The target was a MarR family DNA-binding transcriptional regulator from Burkholderiales, possibly a single domain of it: MTSSTSSAASPVCTCFMVRSLSRKISQLYDDTLAPSGLRGTQFSLLVQARNAPDGPPTVSALAEQLHTDRTTMTRNLRTLQQAGFIDLVPGADARSRCVVVTPEGRARIREAAALWRQAQLRVRELCGSEQIGALESLVLGMLPVLETATQESAE

The starting design was a 69-residue minibinder: MSEEIREELKEVIKIIKKYAGMPFEPEEEEKLEKLMEEAVKEAENPKEVFEIVVKVYQKFSEEWLRRPQ

Backbone model:
């Protein structure tokens, strides 16, 4: 029987490390946001819809801004509509719909933002403010480079 | 400020809006962008813009985290 020396092959790689960190941070935020009834992605959706510069955004514009597919976006919007946090209204053309954040949705954003602030402070407490700041700078620096490289390959 | 710095500022602001994810109110976002514009007046070349803007963003975010609720 061959030995399990294959256990010496650790799956330590950049992608695995980043994904592992992302999962842990996301779990902390979702757990902290839980009293609001929102997951982190739903909170981000509400904030982006509230902050859209030219009035209520279309579903397609929101999906693009949040880097999510249309099917996932539609499901999240249905959930938020059923909760009373958004209304879907007709857009400029017959097939587009716009997302309007309701007064109850705006109130929920404020409540969730307070919890989100706690999550931000907790991550800084656990990992160190300087280390978290450095991580943020690295991520913001790397994402445009990777996005540009992906775009050049597709051309 | 030079055209190259102005263009880089626009790109860095776009990156921050796309990826940073802070739940600022629209009024706070406007204030932040004005601070970024003011800060890059110190830049001598476009390569300095990213660091300057990210530092402004992080300082603004830190102050926001400490505001009375």
């Amino acid at each position: 029987m061959t030995s399990s020396t294959s256990s010496a092959a650790s799956p330590v790689c950049t992608c695995f490390m980043v994904r592992s960190l992302s999962r842990k941070i996301s779990q902390l935020y979702d757990d902290t946001l839980a009293p609001s009834g929102l997951r982190g992605t739903q909170f981000s959706l509400l904030v982006q819809a509230r902050n859209a510069p030219d009035g209520p955004p279309t579903v397609s514009a929101l999906a693009e801004q949040l880097h999510t597919d249309r099917t996932t976006m539609t499901r999240n919007l249905r959930t938020l509509q059923q909760a009373g946090f958004i209304d879907l209204v007709p857009g400029a053309d017959a097939r587009s719909r716009c997302v309007v954040v309701t007064p109850e949705g705006r109130a929920r954003i404020r409540e969730a933002a307070a919890l989100w602030r706690q999550a931000q402070l907790r991550v800084r407490e656990l990992c160190g403010s300087e280390q978290i700041g450095a991580l943020e700078s690295l991520v913001l620096g790397m994402l445009p480079v990777l996005e540009t490289a992906t775009q050049e390959s597709a051309e | 400020m030079s055209e190259e710095i102005r263009e880089e500022l626009k790109e860095v602001i776009k990156i921050i809006k796309k990826y940073a994810g802070m739940p600022f109110e629209p009024e706070e976002e406007e204030k932040l962008e004005k601070l970024m514009e003011e800060a890059v007046k110190e830049a001598e070349n476009p390569k300095e813009v990213f660091e300057i803007v990210v530092k402004v963003y992080q300082k603004f975010s830190e102050e926001w985290l400490r505001r009375p609720q």

The site was mostly helical. The binder's first helix lay against target Leu143, Pro144 and Glu147, and the following loop and start of helix 2 met target Phe43, Val47, Arg50 and Asn51. Binder helix 3 ran from target Leu140 and Ser137 to a patch including Trp116, Arg117, Leu121 and Arg124.

All structures and binding effects here were model predictions, and experiments might show otherwise. Each mutant carried one substitution and was compared with the baseline, the best design up to that point.

## Mutant 1: position 25

The first substitution was glutamate 25 to aspartate, at a binder loop residue that formed a salt bridge with target Arg50. It was predicted to be harmless but no better, so the baseline stayed. The shorter aspartate only grazed target Arg50 and Asn51, suggesting that the bridge contributed little.

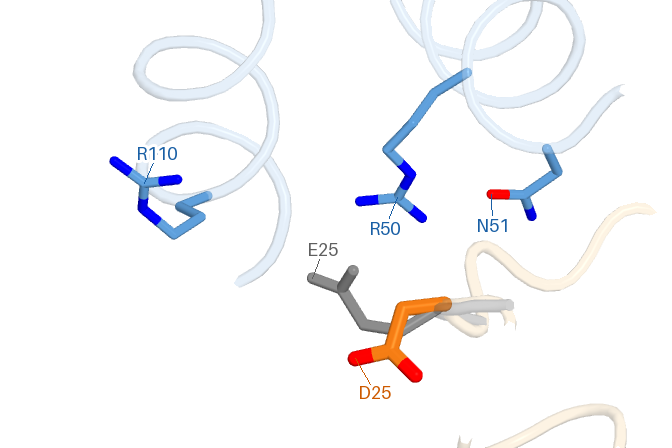
Glutamate 25 to aspartate, with the old side chain in gray, the new one in orange, and target Arg50, Asn51 and Arg110 in blue. The close-ups each come from a single predicted structure, whose polar contacts are dashed; some don't hold up in repeat predictions, and the text doesn't count them.

## Mutant 2: position 50

Binder Phe50, in helix 3, rested on target Leu140 and Gly141. Changing phenylalanine 50 to glutamate gave a mutant that was inferior by the score. Glutamate hardly reached either residue, and several other contacts disappeared. A charged group was probably a poor cover for this nonpolar surface.

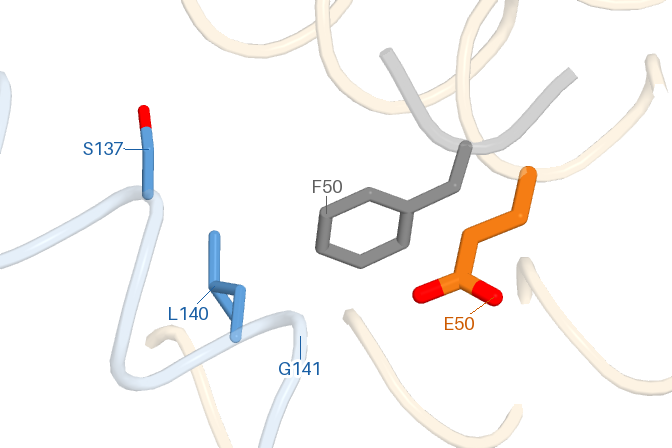
Phenylalanine 50 to glutamate, with target Ser137, Leu140 and Gly141.

## Mutant 3: position 62

Glutamate 62 to tyrosine altered a helix 3 residue that paired with the charge of target Arg124. The score was essentially level, and the baseline stood. Tyrosine lay against the same arginine, so ring packing may have made up for the lost salt bridge.

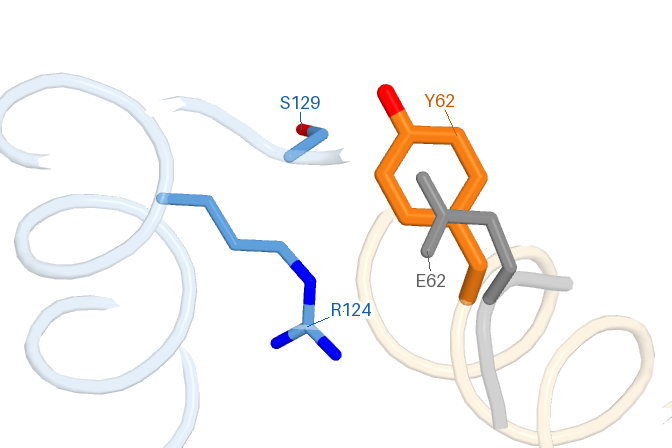
Glutamate 62 to tyrosine, with target Arg124 and Ser129.

## Mutant 4: position 65

In helix 3, binder Leu65 touched target Arg117, Gln120, Leu121 and Arg124. Leucine 65 to isoleucine was predicted to be helpful, and this mutant became the baseline. Isoleucine kept all but the Arg117 contact, while binder Glu62 and Arg66 gained packing against target Arg124 and Leu121, respectively. A differently shaped hydrophobic side chain may have seated this end of the helix better.

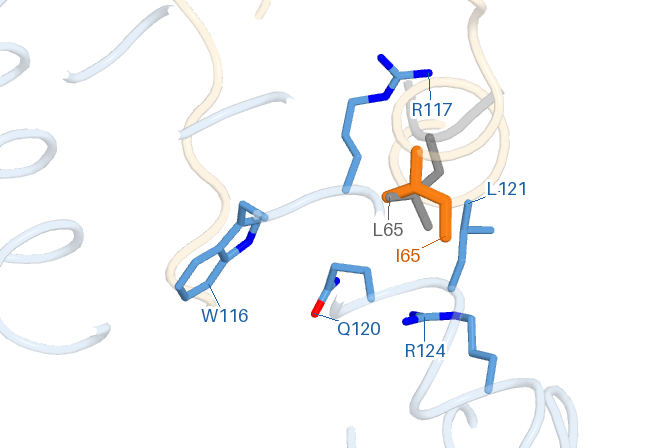
Leucine 65 to isoleucine, with target Trp116, Arg117, Gln120, Leu121 and Arg124.

## Mutant 5: position 25

Glutamate 25 to arginine reversed the charge of the binder residue bridged to target Arg50. The prediction was that this was harmful. Two positive side chains now sat close together, and binder Phe24 and Glu29 lost hydrogen bonds to target Arg50 and Asn51, respectively. Repulsion was the likely cause.

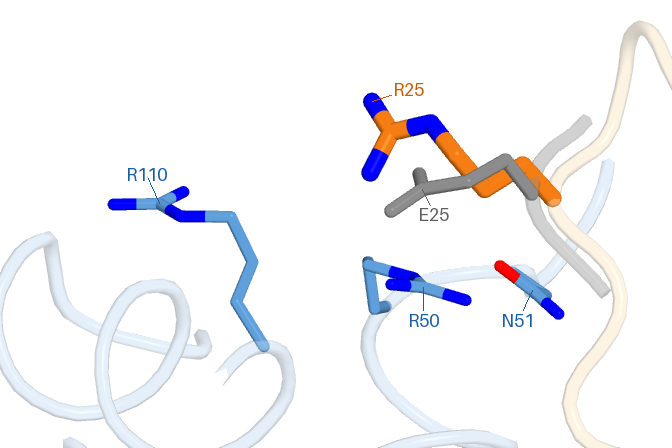
Glutamate 25 to arginine, with target Arg50, Asn51 and Arg110.

## Mutant 6: position 29

Binder Glu29, in helix 2, made a hydrogen bond to target Asn51. With glutamate 29 changed to isoleucine, the mutant was superior by the score and took over as the baseline. Isoleucine only brushed Asn51. Elsewhere, binder Ile65 gained contact with target Trp116, and binder Pro23 lost target Val47. The hydrogen bond appeared dispensable, but the contacts did not clearly explain the gain.

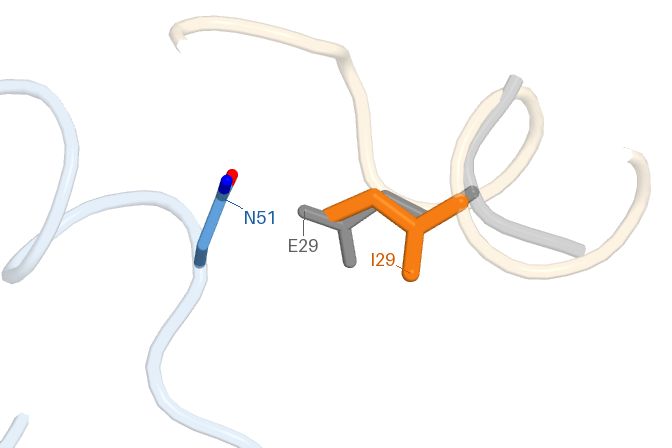
Glutamate 29 to isoleucine, with target Asn51.

## Mutant 7: position 67

Arginine 67 to serine shortened a residue in the binder's tail that had only slight contact with target Arg117. It was predicted to be harmless, without displacing the baseline. Serine was equally peripheral, which probably explained the indifference.

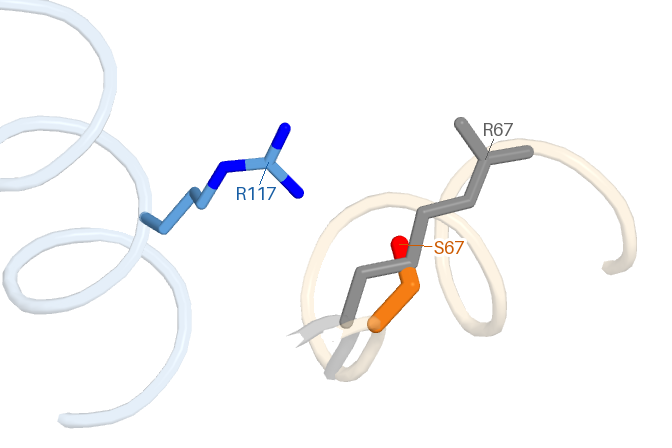
Arginine 67 to serine, with target Arg117.

## Mutant 8: position 66

At the end of helix 3, binder Arg66 leaned on target Leu121. Arginine 66 to tyrosine proved inferior by the score. Tyrosine still touched Leu121, but binder Glu62 lost its contacts with target Arg124, and binder Ile65 left target Trp116. The rigid ring may have fitted less well than a flexible chain, though those losses need not have been the cause.

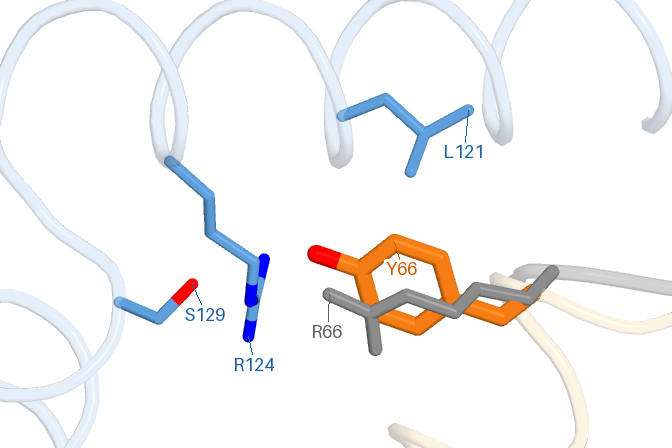
Arginine 66 to tyrosine, with target Leu121, Arg124 and Ser129.

## Mutant 9: position 65

Isoleucine 65 to phenylalanine enlarged the binder residue nestled among target Trp116, Gln120, Leu121 and Arg124. The predicted effect was neutral, so isoleucine stayed. The ring traded Trp116 for target Arg117, and binder Glu62 again parted from Arg124, this time without a net cost. The patch seemed to accept more than one hydrophobic shape.

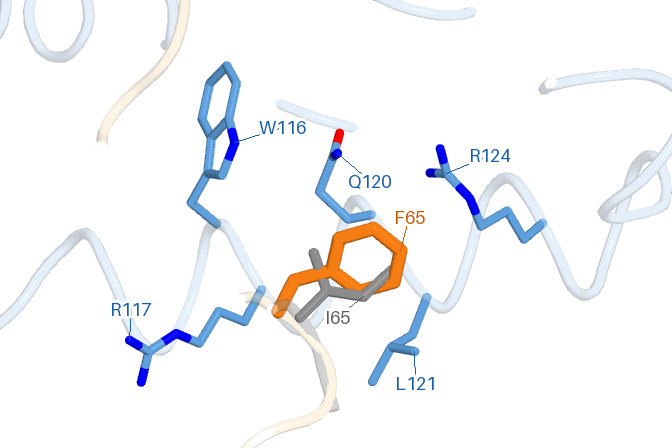
Isoleucine 65 to phenylalanine, with target Trp116, Arg117, Gln120, Leu121 and Arg124.

## Mutant 10: position 25

Glutamate 25 to tyrosine put an aromatic ring in place of the binder's salt bridge partner for target Arg50. By the score the two designs were comparable, and glutamate remained. Tyrosine packed against Arg50, further evidence that a negative charge was optional here.

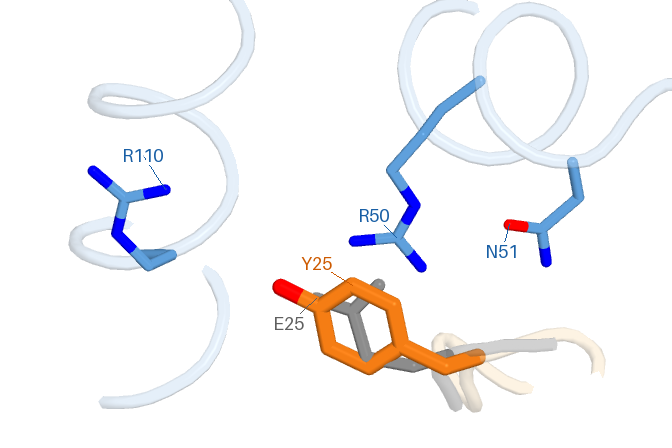
Glutamate 25 to tyrosine, with target Arg50, Asn51 and Arg110.

## Mutant 11: position 20

Binder Ala20, in the loop after helix 1, lightly touched target Leu140. Alanine 20 to glutamate was predicted to be very harmful. Glutamate found no stable partner on the target, binder Ile15 lost target Leu140, and binder Ile65 lost target Trp116. A larger, charged residue may have disturbed the loop or the packing near that leucine.

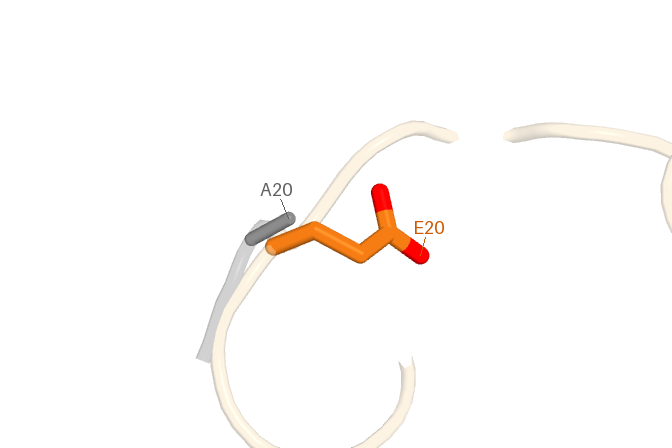
Alanine 20 to glutamate, with no target residue close enough to be drawn.

## Mutant 12: position 25

Next came glutamate 25 to leucine, a nonpolar replacement for the binder residue paired with target Arg50. This was predicted to be harmless, and the baseline was unchanged. Leucine scarcely met Arg50, so even close contact with that arginine seemed unnecessary at this position.

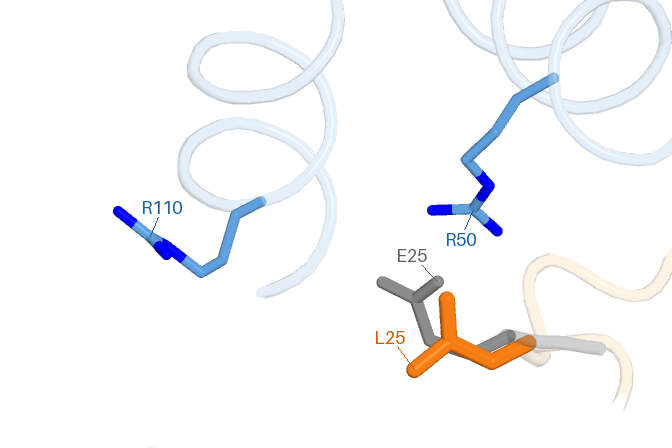
Glutamate 25 to leucine, with target Arg50 and Arg110.

## Mutant 13: position 50

Phenylalanine 50 to leucine reduced the binder side chain covering target Leu140 and Gly141 while keeping it hydrophobic. The mutant was inferior by the score. Leucine lost Leu140 and only skimmed Gly141. Glycine has no side chain, so a broad ring probably covered that flat spot in a way that neither leucine nor glutamate could.

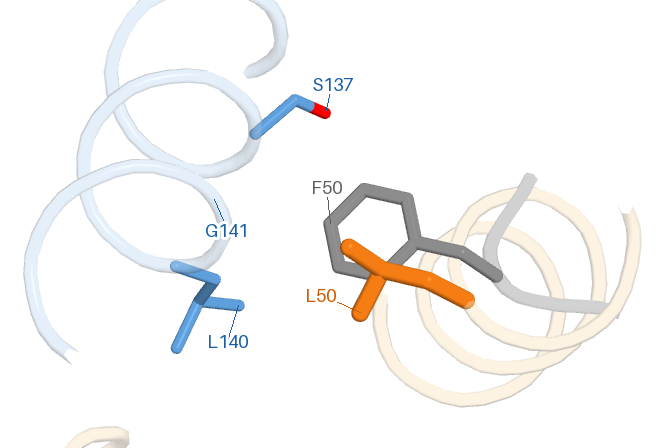
Phenylalanine 50 to leucine, with target Ser137, Leu140 and Gly141.

## Mutant 14: position 54

One helical turn along, binder Val54 sat against target Ser137 and Leu140. Valine 54 to asparagine came out far inferior by the score. Asparagine formed a hydrogen bond to Ser137 but gave up the packing. Binder Phe50 also lost target Gly141, and binder Gln58 lost its bond to the backbone of target Gly133. One new polar bond apparently could not repay the loss of a snug nonpolar fit.

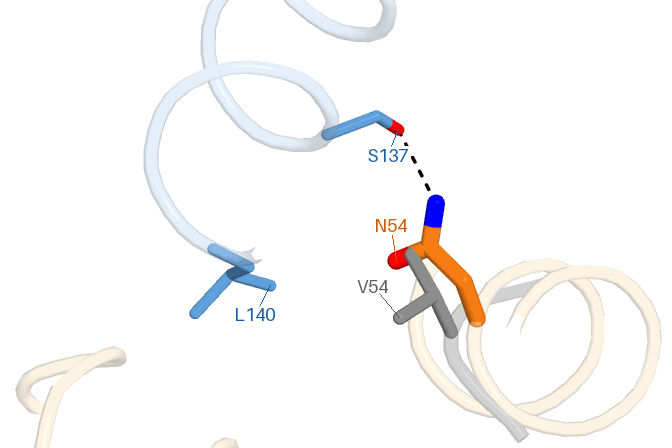
Valine 54 to asparagine, with target Ser137 and Leu140.

## Mutant 15: position 26

Proline 26 to aspartate changed the start of binder helix 2, where proline touched target Asn51. The substitution was predicted to be harmless, though it was not adopted. Aspartate made no lasting target contact, implying that the proline's contact mattered little.

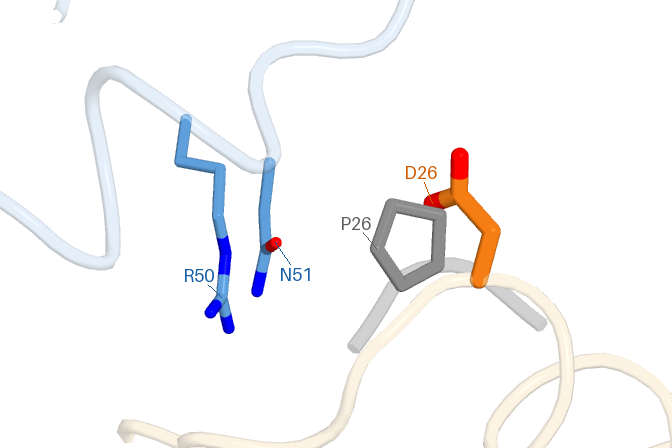
Proline 26 to aspartate, with target Arg50 and Asn51.

## Mutant 16: position 20

Alanine 20 to aspartate placed a shorter acid at the binder position bordering target Leu140. The predicted harm was large. Aspartate made only a faint contact with target Gln48, and binder Ile15 and Ile65 lost the same contacts as with glutamate. Both acids pointed to a need for a small or uncharged residue, although they could not separate size from charge.

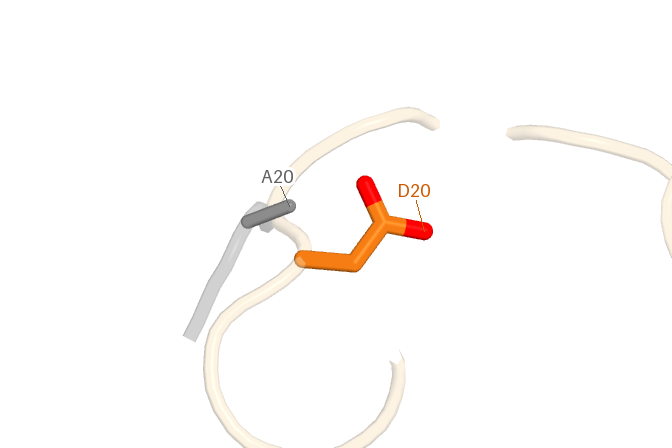
Alanine 20 to aspartate, with no target residue close enough to be drawn.

## Mutant 17: position 64

Binder Trp64, in helix 3, packed against target Trp116 and Arg117 and shared a backbone hydrogen bond with the latter. Tryptophan 64 to arginine was predicted to be harmful. Arginine retained only a glancing contact with Arg117. Losing the broad aromatic surface was the likely reason, perhaps worsened by a positive charge near a target arginine.

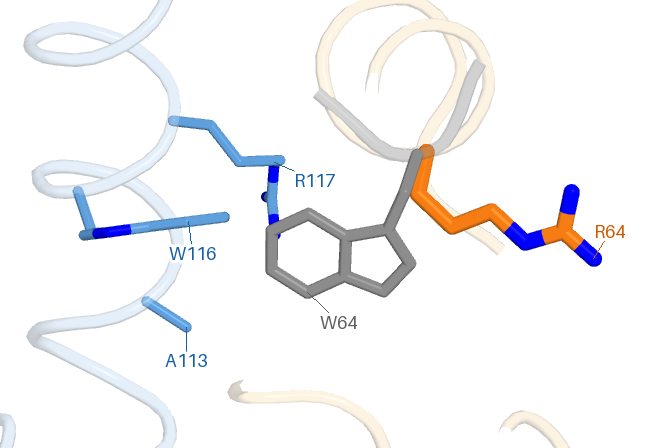
Tryptophan 64 to arginine, with target Ala113, Trp116 and Arg117.

## Mutant 18: position 44

Glutamate 44 to lysine reversed the charge of a binder loop residue with no persistent target contact. The score hardly moved, and the baseline held. Lysine also stayed clear of the target, so its charge presumably had little bearing on the interface.

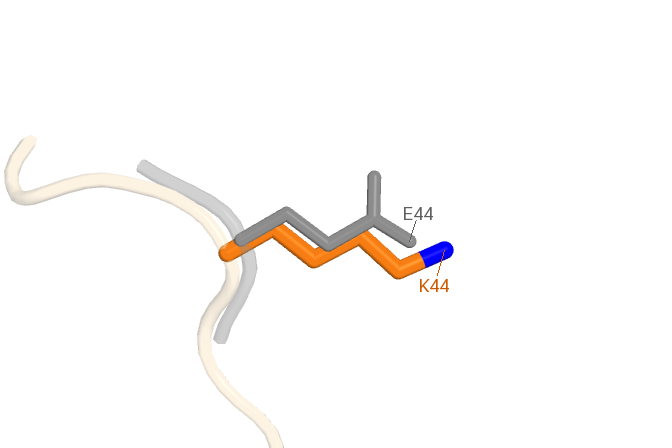
Glutamate 44 to lysine, with no target residue close enough to be drawn.

## The resulting design

The best design combined leucine 65 to isoleucine with glutamate 29 to isoleucine. It was far superior to the start by the score, and its interface was predicted with confidence.

Its sequence was: MSEEIREELKEVIKIIKKYAGMPFEPEEIEKLEKLMEEAVKEAENPKEVFEIVVKVYQKFSEEWIRRPQ

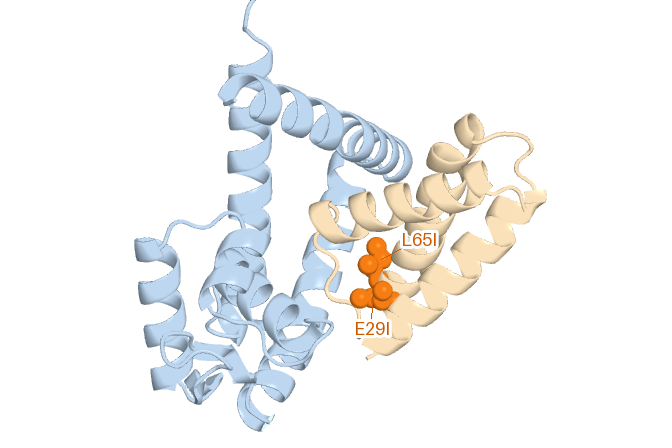
The final complex, with the target in pale blue, the binder in pale orange, and the side chains that differ from the start as orange spheres.

## What the predictions favored

The predictions favored hydrophobic packing along binder helix 3. Against target Leu140 and Gly141, binder position 50 did best with an aromatic ring, and position 54 with nonpolar valine. Against the target patch from Trp116 to Arg124, they favored tryptophan at binder position 64, isoleucine or phenylalanine at 65, and arginine over tyrosine at 66. Isoleucine was preferred to glutamate at binder position 29, for unclear reasons.

Binder Ile15, Lys18, Tyr19, Pro23, Phe24 and Gln58 also contacted the target in the final model but were never varied. The salt bridges from binder positions 25 and 62 were replaceable, and positions 26, 44 and 67 each tolerated the one change tried.

The changes to avoid in the binder were a positive charge at 25 facing target Arg50, the loss of the rings at 50 and 64, and above all an acid at 20 or polar asparagine at 54, which brought the largest predicted penalties.